A phenylalanine near the N-terminus stood out on the largely helical binding site of this target, the N-terminal domain-containing co-chaperone DjlA protein from Alteromonadaceae. An 86-residue minibinder lay across the site with its second and third helices. Every structure and effect described here was computed, and none was measured.

Target sequence: MKFDLFLKSMDMGHCHDQKQREALFDLVLFLIVADGVITEQESEFMHKWLDTIEWNADLSKEEYYTTTLIKCYAAIKTDTVEDYLTHRAKLLIDEDMKQQAMQLVRDVAIADDELDAAEQQAIDLLSELLEK

Starting binder: GSVEELVRRFIRSLLRLIKSSDEGDRHFLRNGIRLLRTLYRYYEDLIADAKSPEEREKITDQHAELFIDVFKLILRQLAERRRRRA

Predicted structure:
């Protein structure tokens, strides 16, 4: 609950569609940094993806990227990963957005030749949350 | 040496960077300060609810490391922002 309030403090003033786009980005970035290290290739992929999203938030794409990394680090360092993933997944209300999230989760899993335990646990939880 | 002193030092450092930065970098750094303050309030809320000295020490240790990592991350992302704009 306190971590949920922290996440809400990080999020401000966005319409429903923007919140879903941000939640999708947040989930995918978490999967990429779940082992605590982001590669140059992964960073480049995420920046290219941000460039394809229509952006209508007060923060620049670079500011949002940094904010999301901090949310990921906070979730990992304070042992609140399940709360983080649950909170962001619940923002995905539209069925098309849930399907897109599951496809992106699968794409991240395939790109990584070996999934560590934390990454696999995150994928399993997201599968449960998004299938409902 | 408390988490409060650590965070104040980090915010002061970012404020000094703001003084020598263009408007785009100032906006980025102000957002960094906002994020540090938000994270500090979360730490305070957890400490206020802690039920034992052992729990307080665990929360403090976790957050001290987190604040250091976040400060370094903000500086790294500022450097990357500047490189991409060059």
């Amino acid at each position: 609950m306190k971590f949920d309030l922290f996440l809400k403090s990080m999020d401000m003033g966005h319409c429903h569609d923007q919140k879903q786009r941000e939640a999708l980005f947040d989930l995918v970035l978490f999967l990429i940094v779940a082992d605590g290290v982001i590669t140059e290739q992964e960073s480049e992929f995420m920046h290219k993806w941000l460039d394809t999203i229509e952006w209508n938030a007060d923060l620049s794409k670079e500011e949002y990227y940094t904010t999301t990394l901090i949310k990921c680090y906070a979730a990992i360092k304070t042992d609140t990963v399940e709360d983080y993933l649950t909170h962001r997944a619940k923002l995905l209300i539209d069925e098309d957005m849930k399907q897109q999230a599951m496809q992106l989760v699968r794409d991240v899993a395939i790109a990584d030749d070996e999934l560590d335990a934390a990454e696999q646990q995150a994928i399993d939880l997201l599968s449960e949350l998004l299938e409902k | 040496g408390s988490v409060e002193e650590l965070v104040r030092r980090f915010i002061r450092s970012l404020l000094r960077l703001i003084k020598s930065s263009d408007e785009g970098d100032r906006h980025f750094l102000r957002n960094g300060i906002r994020l540090l303050r938000t994270l500090y309030r979360y730490y305070e809320d957890l400490i206020a609810d802690a039920k034992s000295p052992e729990e307080r020490e665990k929360i403090t240790d976790q957050h001290a490391e987190l604040f250091i990592d976040v400060f370094k991350l903000i500086l790294r992302q500022l450097a990357e922002r500047r490189r991409r704009r060059a």

Each candidate carried one or more swaps in the binder and was compared with the template, the best design up to that point.

## Position 32

Gly32His, in helix 2, was predicted to diminish binding. Where glycine had made no steady contact, histidine packed on target Thr66. However, binder Asn31 lost its hydrogen bond to target Thr67, and binder Leu35 left target Ile70, losses that may have outweighed the gain.

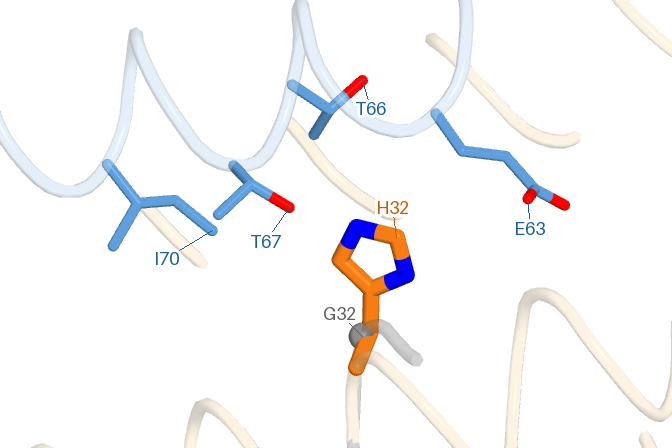
Gly32His beside target Glu63, Thr66, Thr67 and Ile70, with the old residue gray, the new one orange and the target's residues blue. Only one of the repeated predictions is pictured each time, with dashes for its possible hydrogen bonds; the discussion ignores those that don't recur across predictions.

## Position 31

Asn31Phe, also in helix 2, was predicted to be strongly deleterious. The ring packed on target Leu59 and Glu63 but could not replace asparagine's hydrogen bond to target Thr67. Binder His27 and Phe28 also lost contacts with that glutamate. Leaving the threonine's hydroxyl without a partner was plausibly costly.

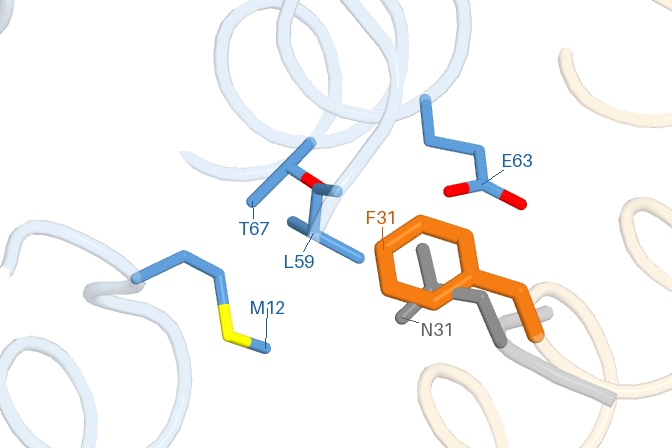
Asn31Phe with target Met12, Leu59, Glu63 and Thr67.

## Positions 32, 38 and 72

Gly32His/Thr38Lys/Lys72Arg was predicted to boost binding and became the template. This time His32 both packed on target Thr66 and hydrogen-bonded to target Thr67. Lys38, in helix 2, kept threonine's packing on target Phe6 and Ser9, gave up Met10 and added a hydrogen bond to the Ser9 backbone. Position 72, in helix 3, made no steady contact either way. Since histidine alone had fared worse, the gain apparently needed one or both companion swaps.

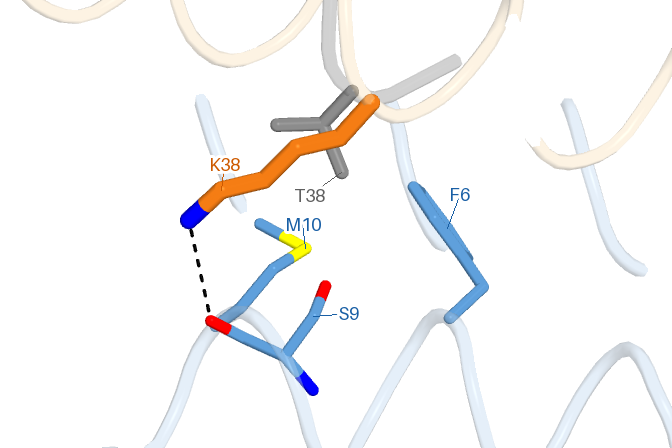
Thr38Lys with target Phe6, Ser9 and Met10.

## Positions 15 and 42

For Leu15Glu/Tyr42Phe, binding was predicted to diminish sharply. Tyr42, in helix 2, had packed on target Lys2, Phe3, Phe6 and Thr78 and hydrogen-bonded to the last. Phenylalanine, lacking the hydroxyl, kept only the Thr78 packing. Position 15 stayed clear of the target, but a new charge in helix 1 could also have unsettled the fold.

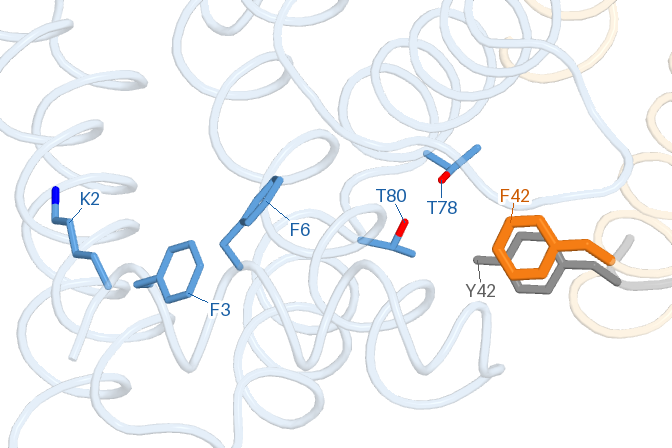
Tyr42Phe with target Lys2, Phe3, Phe6, Thr78 and Thr80.

## Position 49

Asp49Asn was predicted to be highly deleterious. The helix 2 aspartate had formed a salt bridge with target Lys2, whereas the neutral amide only grazed target Met1. Binder Tyr42 also lost its hydrogen bond to target Thr78. With size nearly unchanged, the missing negative charge was the likely cause.

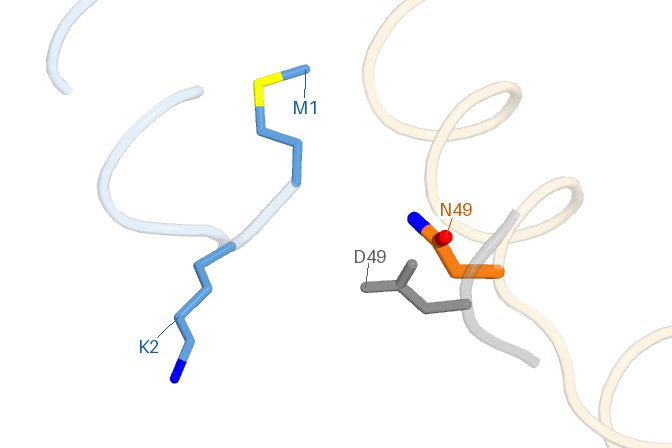
Asp49Asn with target Met1 and Lys2.

## Positions 28, 65 and 84

Phe28Trp/Glu65Leu/Arg84Phe was predicted to diminish binding. The larger ring at 28, in helix 2, packed on target Glu63 instead of Thr66. In helix 3, Glu65 and Arg84 had formed salt bridges with target Lys77 and Glu62, respectively, and their hydrophobic replacements found no steady partner. Binder His32 lost its hydrogen bond to target Thr67 too, so no single cause stood out.

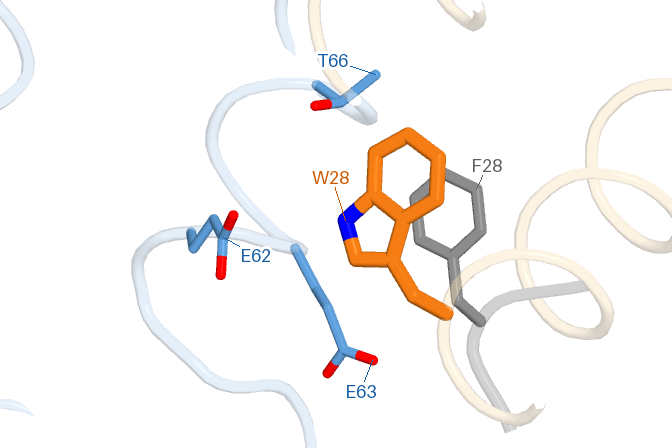
Phe28Trp with target Glu62, Glu63 and Thr66.

## Positions 45 and 77

A large deleterious effect was predicted for Asp45Glu/Gln77Met. Glu45, in helix 2, packed on target Lys2 as aspartate had, and Met77, in helix 3, added target Tyr65 to glutamine's contact with Thr66. These local changes did not explain the drop. Elsewhere, binder His27 and His32 lost their hydrogen bonds to target Glu63 and Thr67, perhaps reflecting a shifted fit.

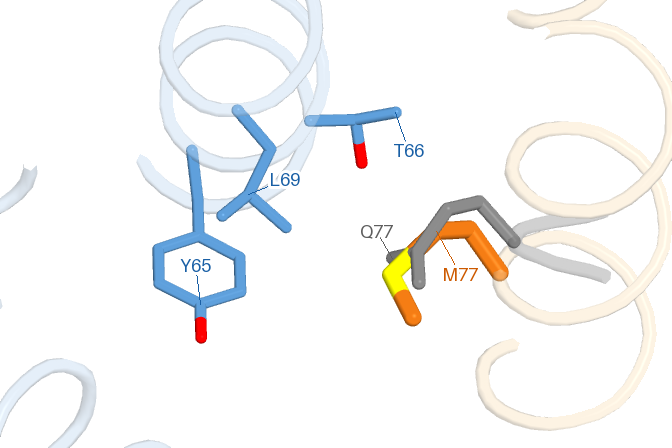
Gln77Met with target Tyr65, Thr66 and Leu69.

## Position 45

Asp45Trp was predicted to diminish binding. Tryptophan kept the packing on target Lys2 and reached target Leu5, but binder Tyr42 lost its hydrogen bond to target Thr78. The bulky ring may have disturbed that neighbor, and it also removed a negative charge near the lysine.

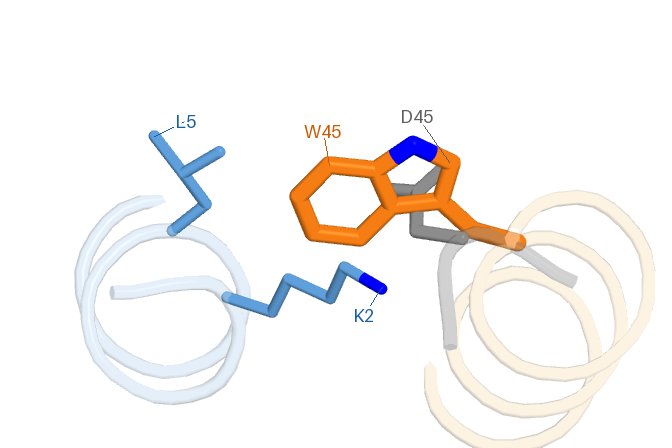
Asp45Trp with target Lys2 and Leu5.

## Positions 24, 45 and 77

Gly24Tyr/Asp45Leu/Gln77Glu was predicted to be deleterious. In helix 2, Gly24 had only brushed target Glu63, while tyrosine hydrogen-bonded to target Glu62. Leu45 and Glu77 kept their predecessors' packing on target Lys2 and Thr66. The new bond may not have made up for binder Phe28, His32 and Ile74 losing their respective links to target Thr66, Thr67 and Ile70.

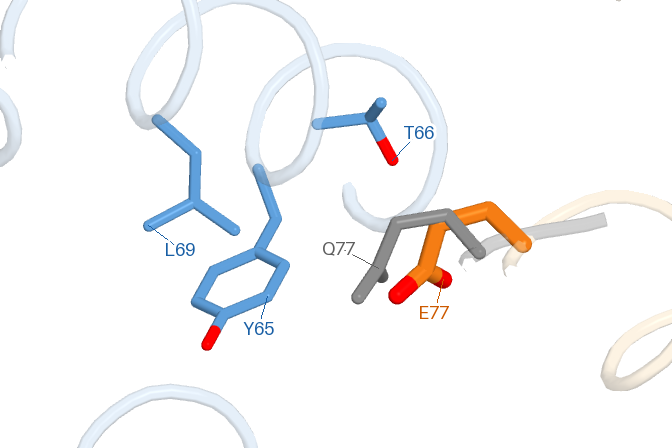
Gln77Glu with target Tyr65, Thr66 and Leu69.

## Positions 38, 49 and 62

Lys38Met/Asp49Tyr/Gln62Tyr was predicted to diminish binding greatly. The complex could not be modelled reliably, so the new contacts were unknown. The swaps removed the groups that had bonded to the target's Ser9 backbone and Lys2, which plausibly contributed. Gln62, in helix 3, had only skimmed target Lys77 and Asp79.

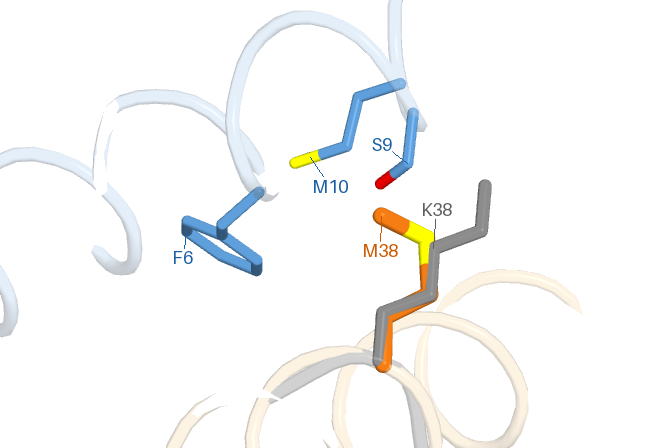
Lys38Met, laid onto the template's pose, with target Phe6, Ser9 and Met10.

## Glutamine at 42

With Tyr42Gln, the predicted effect was strongly deleterious. Glutamine held none of tyrosine's contacts, and binder Leu35 and Lys38 lost interactions with target Met10, Phe6 and Ser9. A flexible amide apparently could not stand in for a flat ring against the target's phenylalanines.

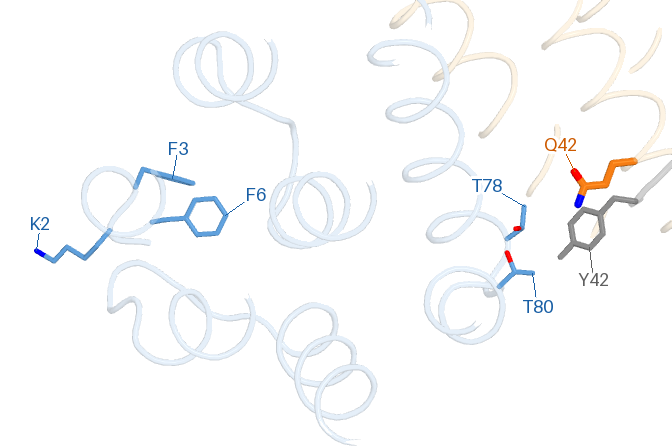
Tyr42Gln with target Lys2, Phe3, Phe6, Thr78 and Thr80.

## Glutamate at 42

Tyr42Glu was predicted to diminish binding steeply. Despite the nearby target Lys2, glutamate made no steady contact, and binder Leu35 and Lys38 suffered the same losses as with glutamine. Together, the variants at 42 suggested that both ring and hydroxyl mattered.

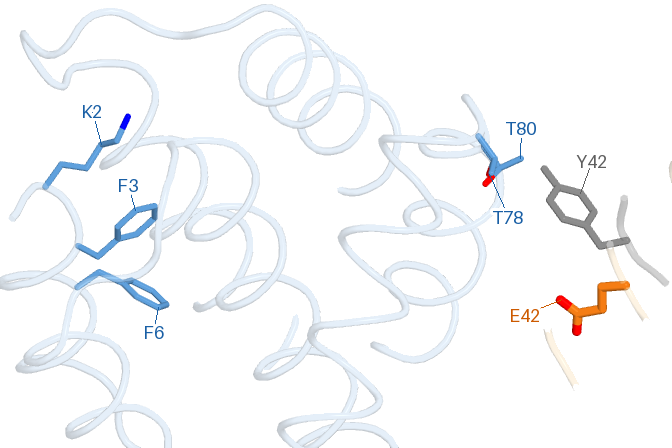
Tyr42Glu with target Lys2, Phe3, Phe6, Thr78 and Thr80.

## Positions 28 and 70

The prediction for Phe28Leu/Val70Asn was deleterious. Leu28 traded packing on target Thr66 for packing and a backbone hydrogen bond with target Glu63. Asn70, in helix 3, still touched target Ile70, though an amide probably suited that hydrocarbon less well than valine. Binder His32 again lost its bond to target Thr67.

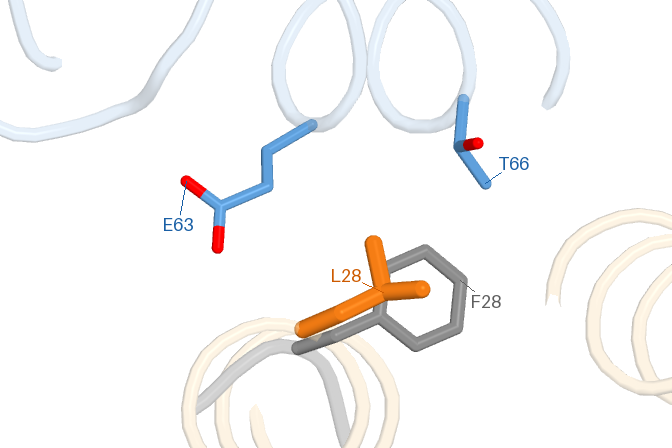
Phe28Leu with target Glu63 and Thr66.

## Positions 19, 27 and 45

Lys19Ala/His27Arg/Asp45Ala was predicted to diminish binding markedly. His27, in helix 2, had hydrogen-bonded to target Glu63, but arginine found no steady partner despite its complementary charge. Ala45 still packed on target Lys2, and position 19, in helix 1, remained outside the interface. The bond between binder His32 and target Thr67 also disappeared, leaving several possible causes.

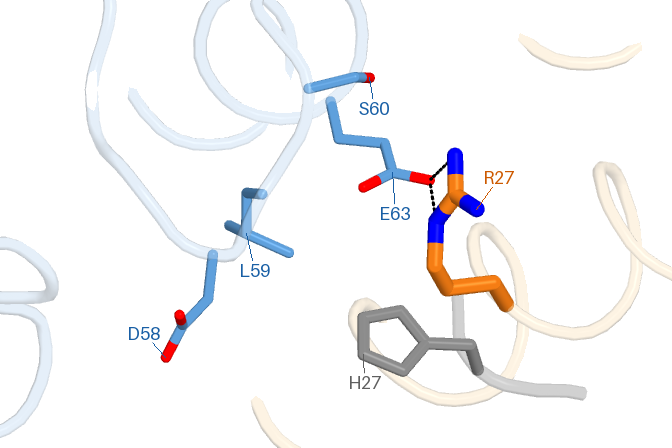
His27Arg with target Asp58, Leu59, Ser60 and Glu63.

## Position 35

Leu35Asn was predicted to be beneficial, and this candidate became the template. The helix 2 leucine had packed on target Met10, Thr67 and Ile70. Asparagine kept the methionine contact and took over the hydrogen bond to Thr67 from binder His32, which now packed on that threonine. An amide may have suited the target's hydroxyl better than a purely hydrophobic side chain.

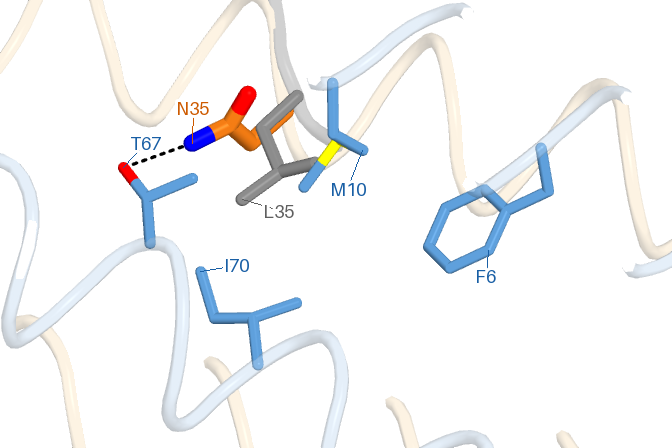
Leu35Asn with target Phe6, Met10, Thr67 and Ile70.

## Positions 31 and 81

Asn31Phe/Arg81Ala was predicted to boost binding and was carried forward. By now Asn31 only packed on target Leu59, and phenylalanine extended that contact to target Met12 and Glu63. In helix 3, Ala81 packed on target Glu62, whereas arginine had no steady contact in the template. With binder Asn35 serving target Thr67, the ring probably no longer cost a hydrogen bond, although the two swaps' contributions could not be separated.

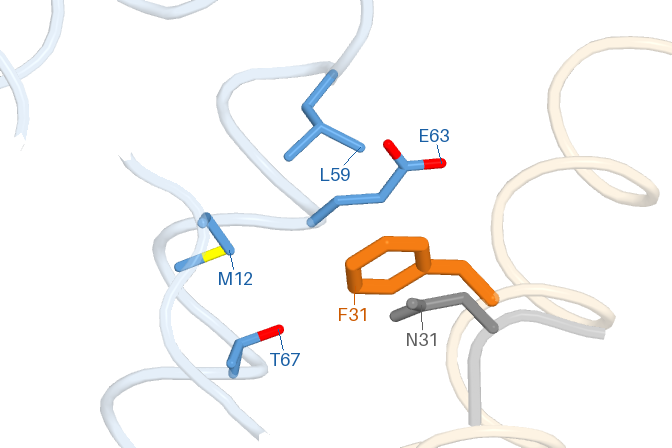
Asn31Phe with target Met12, Leu59, Glu63 and Thr67.

## What the target favored

The best design was this last one, carrying Asn31Phe/Gly32His/Leu35Asn/Thr38Lys/Lys72Arg/Arg81Ala. Its interface was modelled with confidence, and it was predicted to bind far better than the starting binder.

Final binder: GSVEELVRRFIRSLLRLIKSSDEGDRHFLRFHIRNLRKLYRYYEDLIADAKSPEEREKITDQHAELFIDVFRLILRQLAEARRRRA

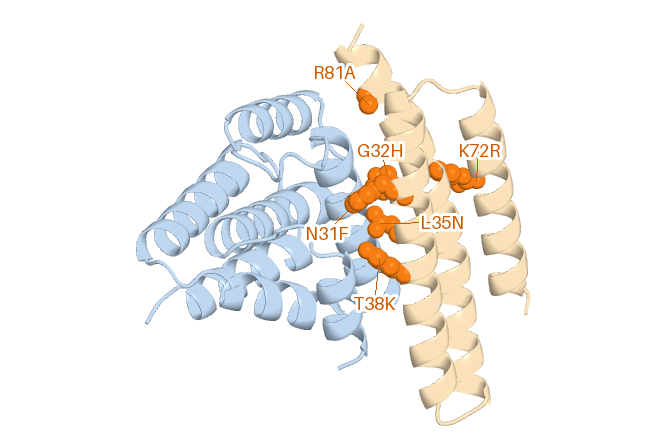
The final complex, with the target pale blue, the binder pale orange and side chains that differ from the start as orange spheres.

The clearest predicted preferences were for binder Tyr42, with its ring on target Phe3 and Phe6 and its hydroxyl on Thr78, and for a negative charge at binder position 49 facing target Lys2. The predictions also favored a hydrogen-bond partner for target Thr67, best supplied by binder Asn35. Phenylalanine at 31, against target Met12 and Leu59, was favored only in a design that had this partner.

With less direct evidence, they supported binder Lys38 at the target's Ser9 backbone, binder His27 and Phe28 at target Glu63, and an acidic residue at 65 facing target Lys77. Hydrophobic binder residues Leu66, Val70 and Leu73 covered the patch around target Ile70 and Tyr73.

The predictions argued against replacing Tyr42, neutralizing Asp49 or putting a bulky ring at 45, and against adding packing at the expense of an established hydrogen bond or salt bridge.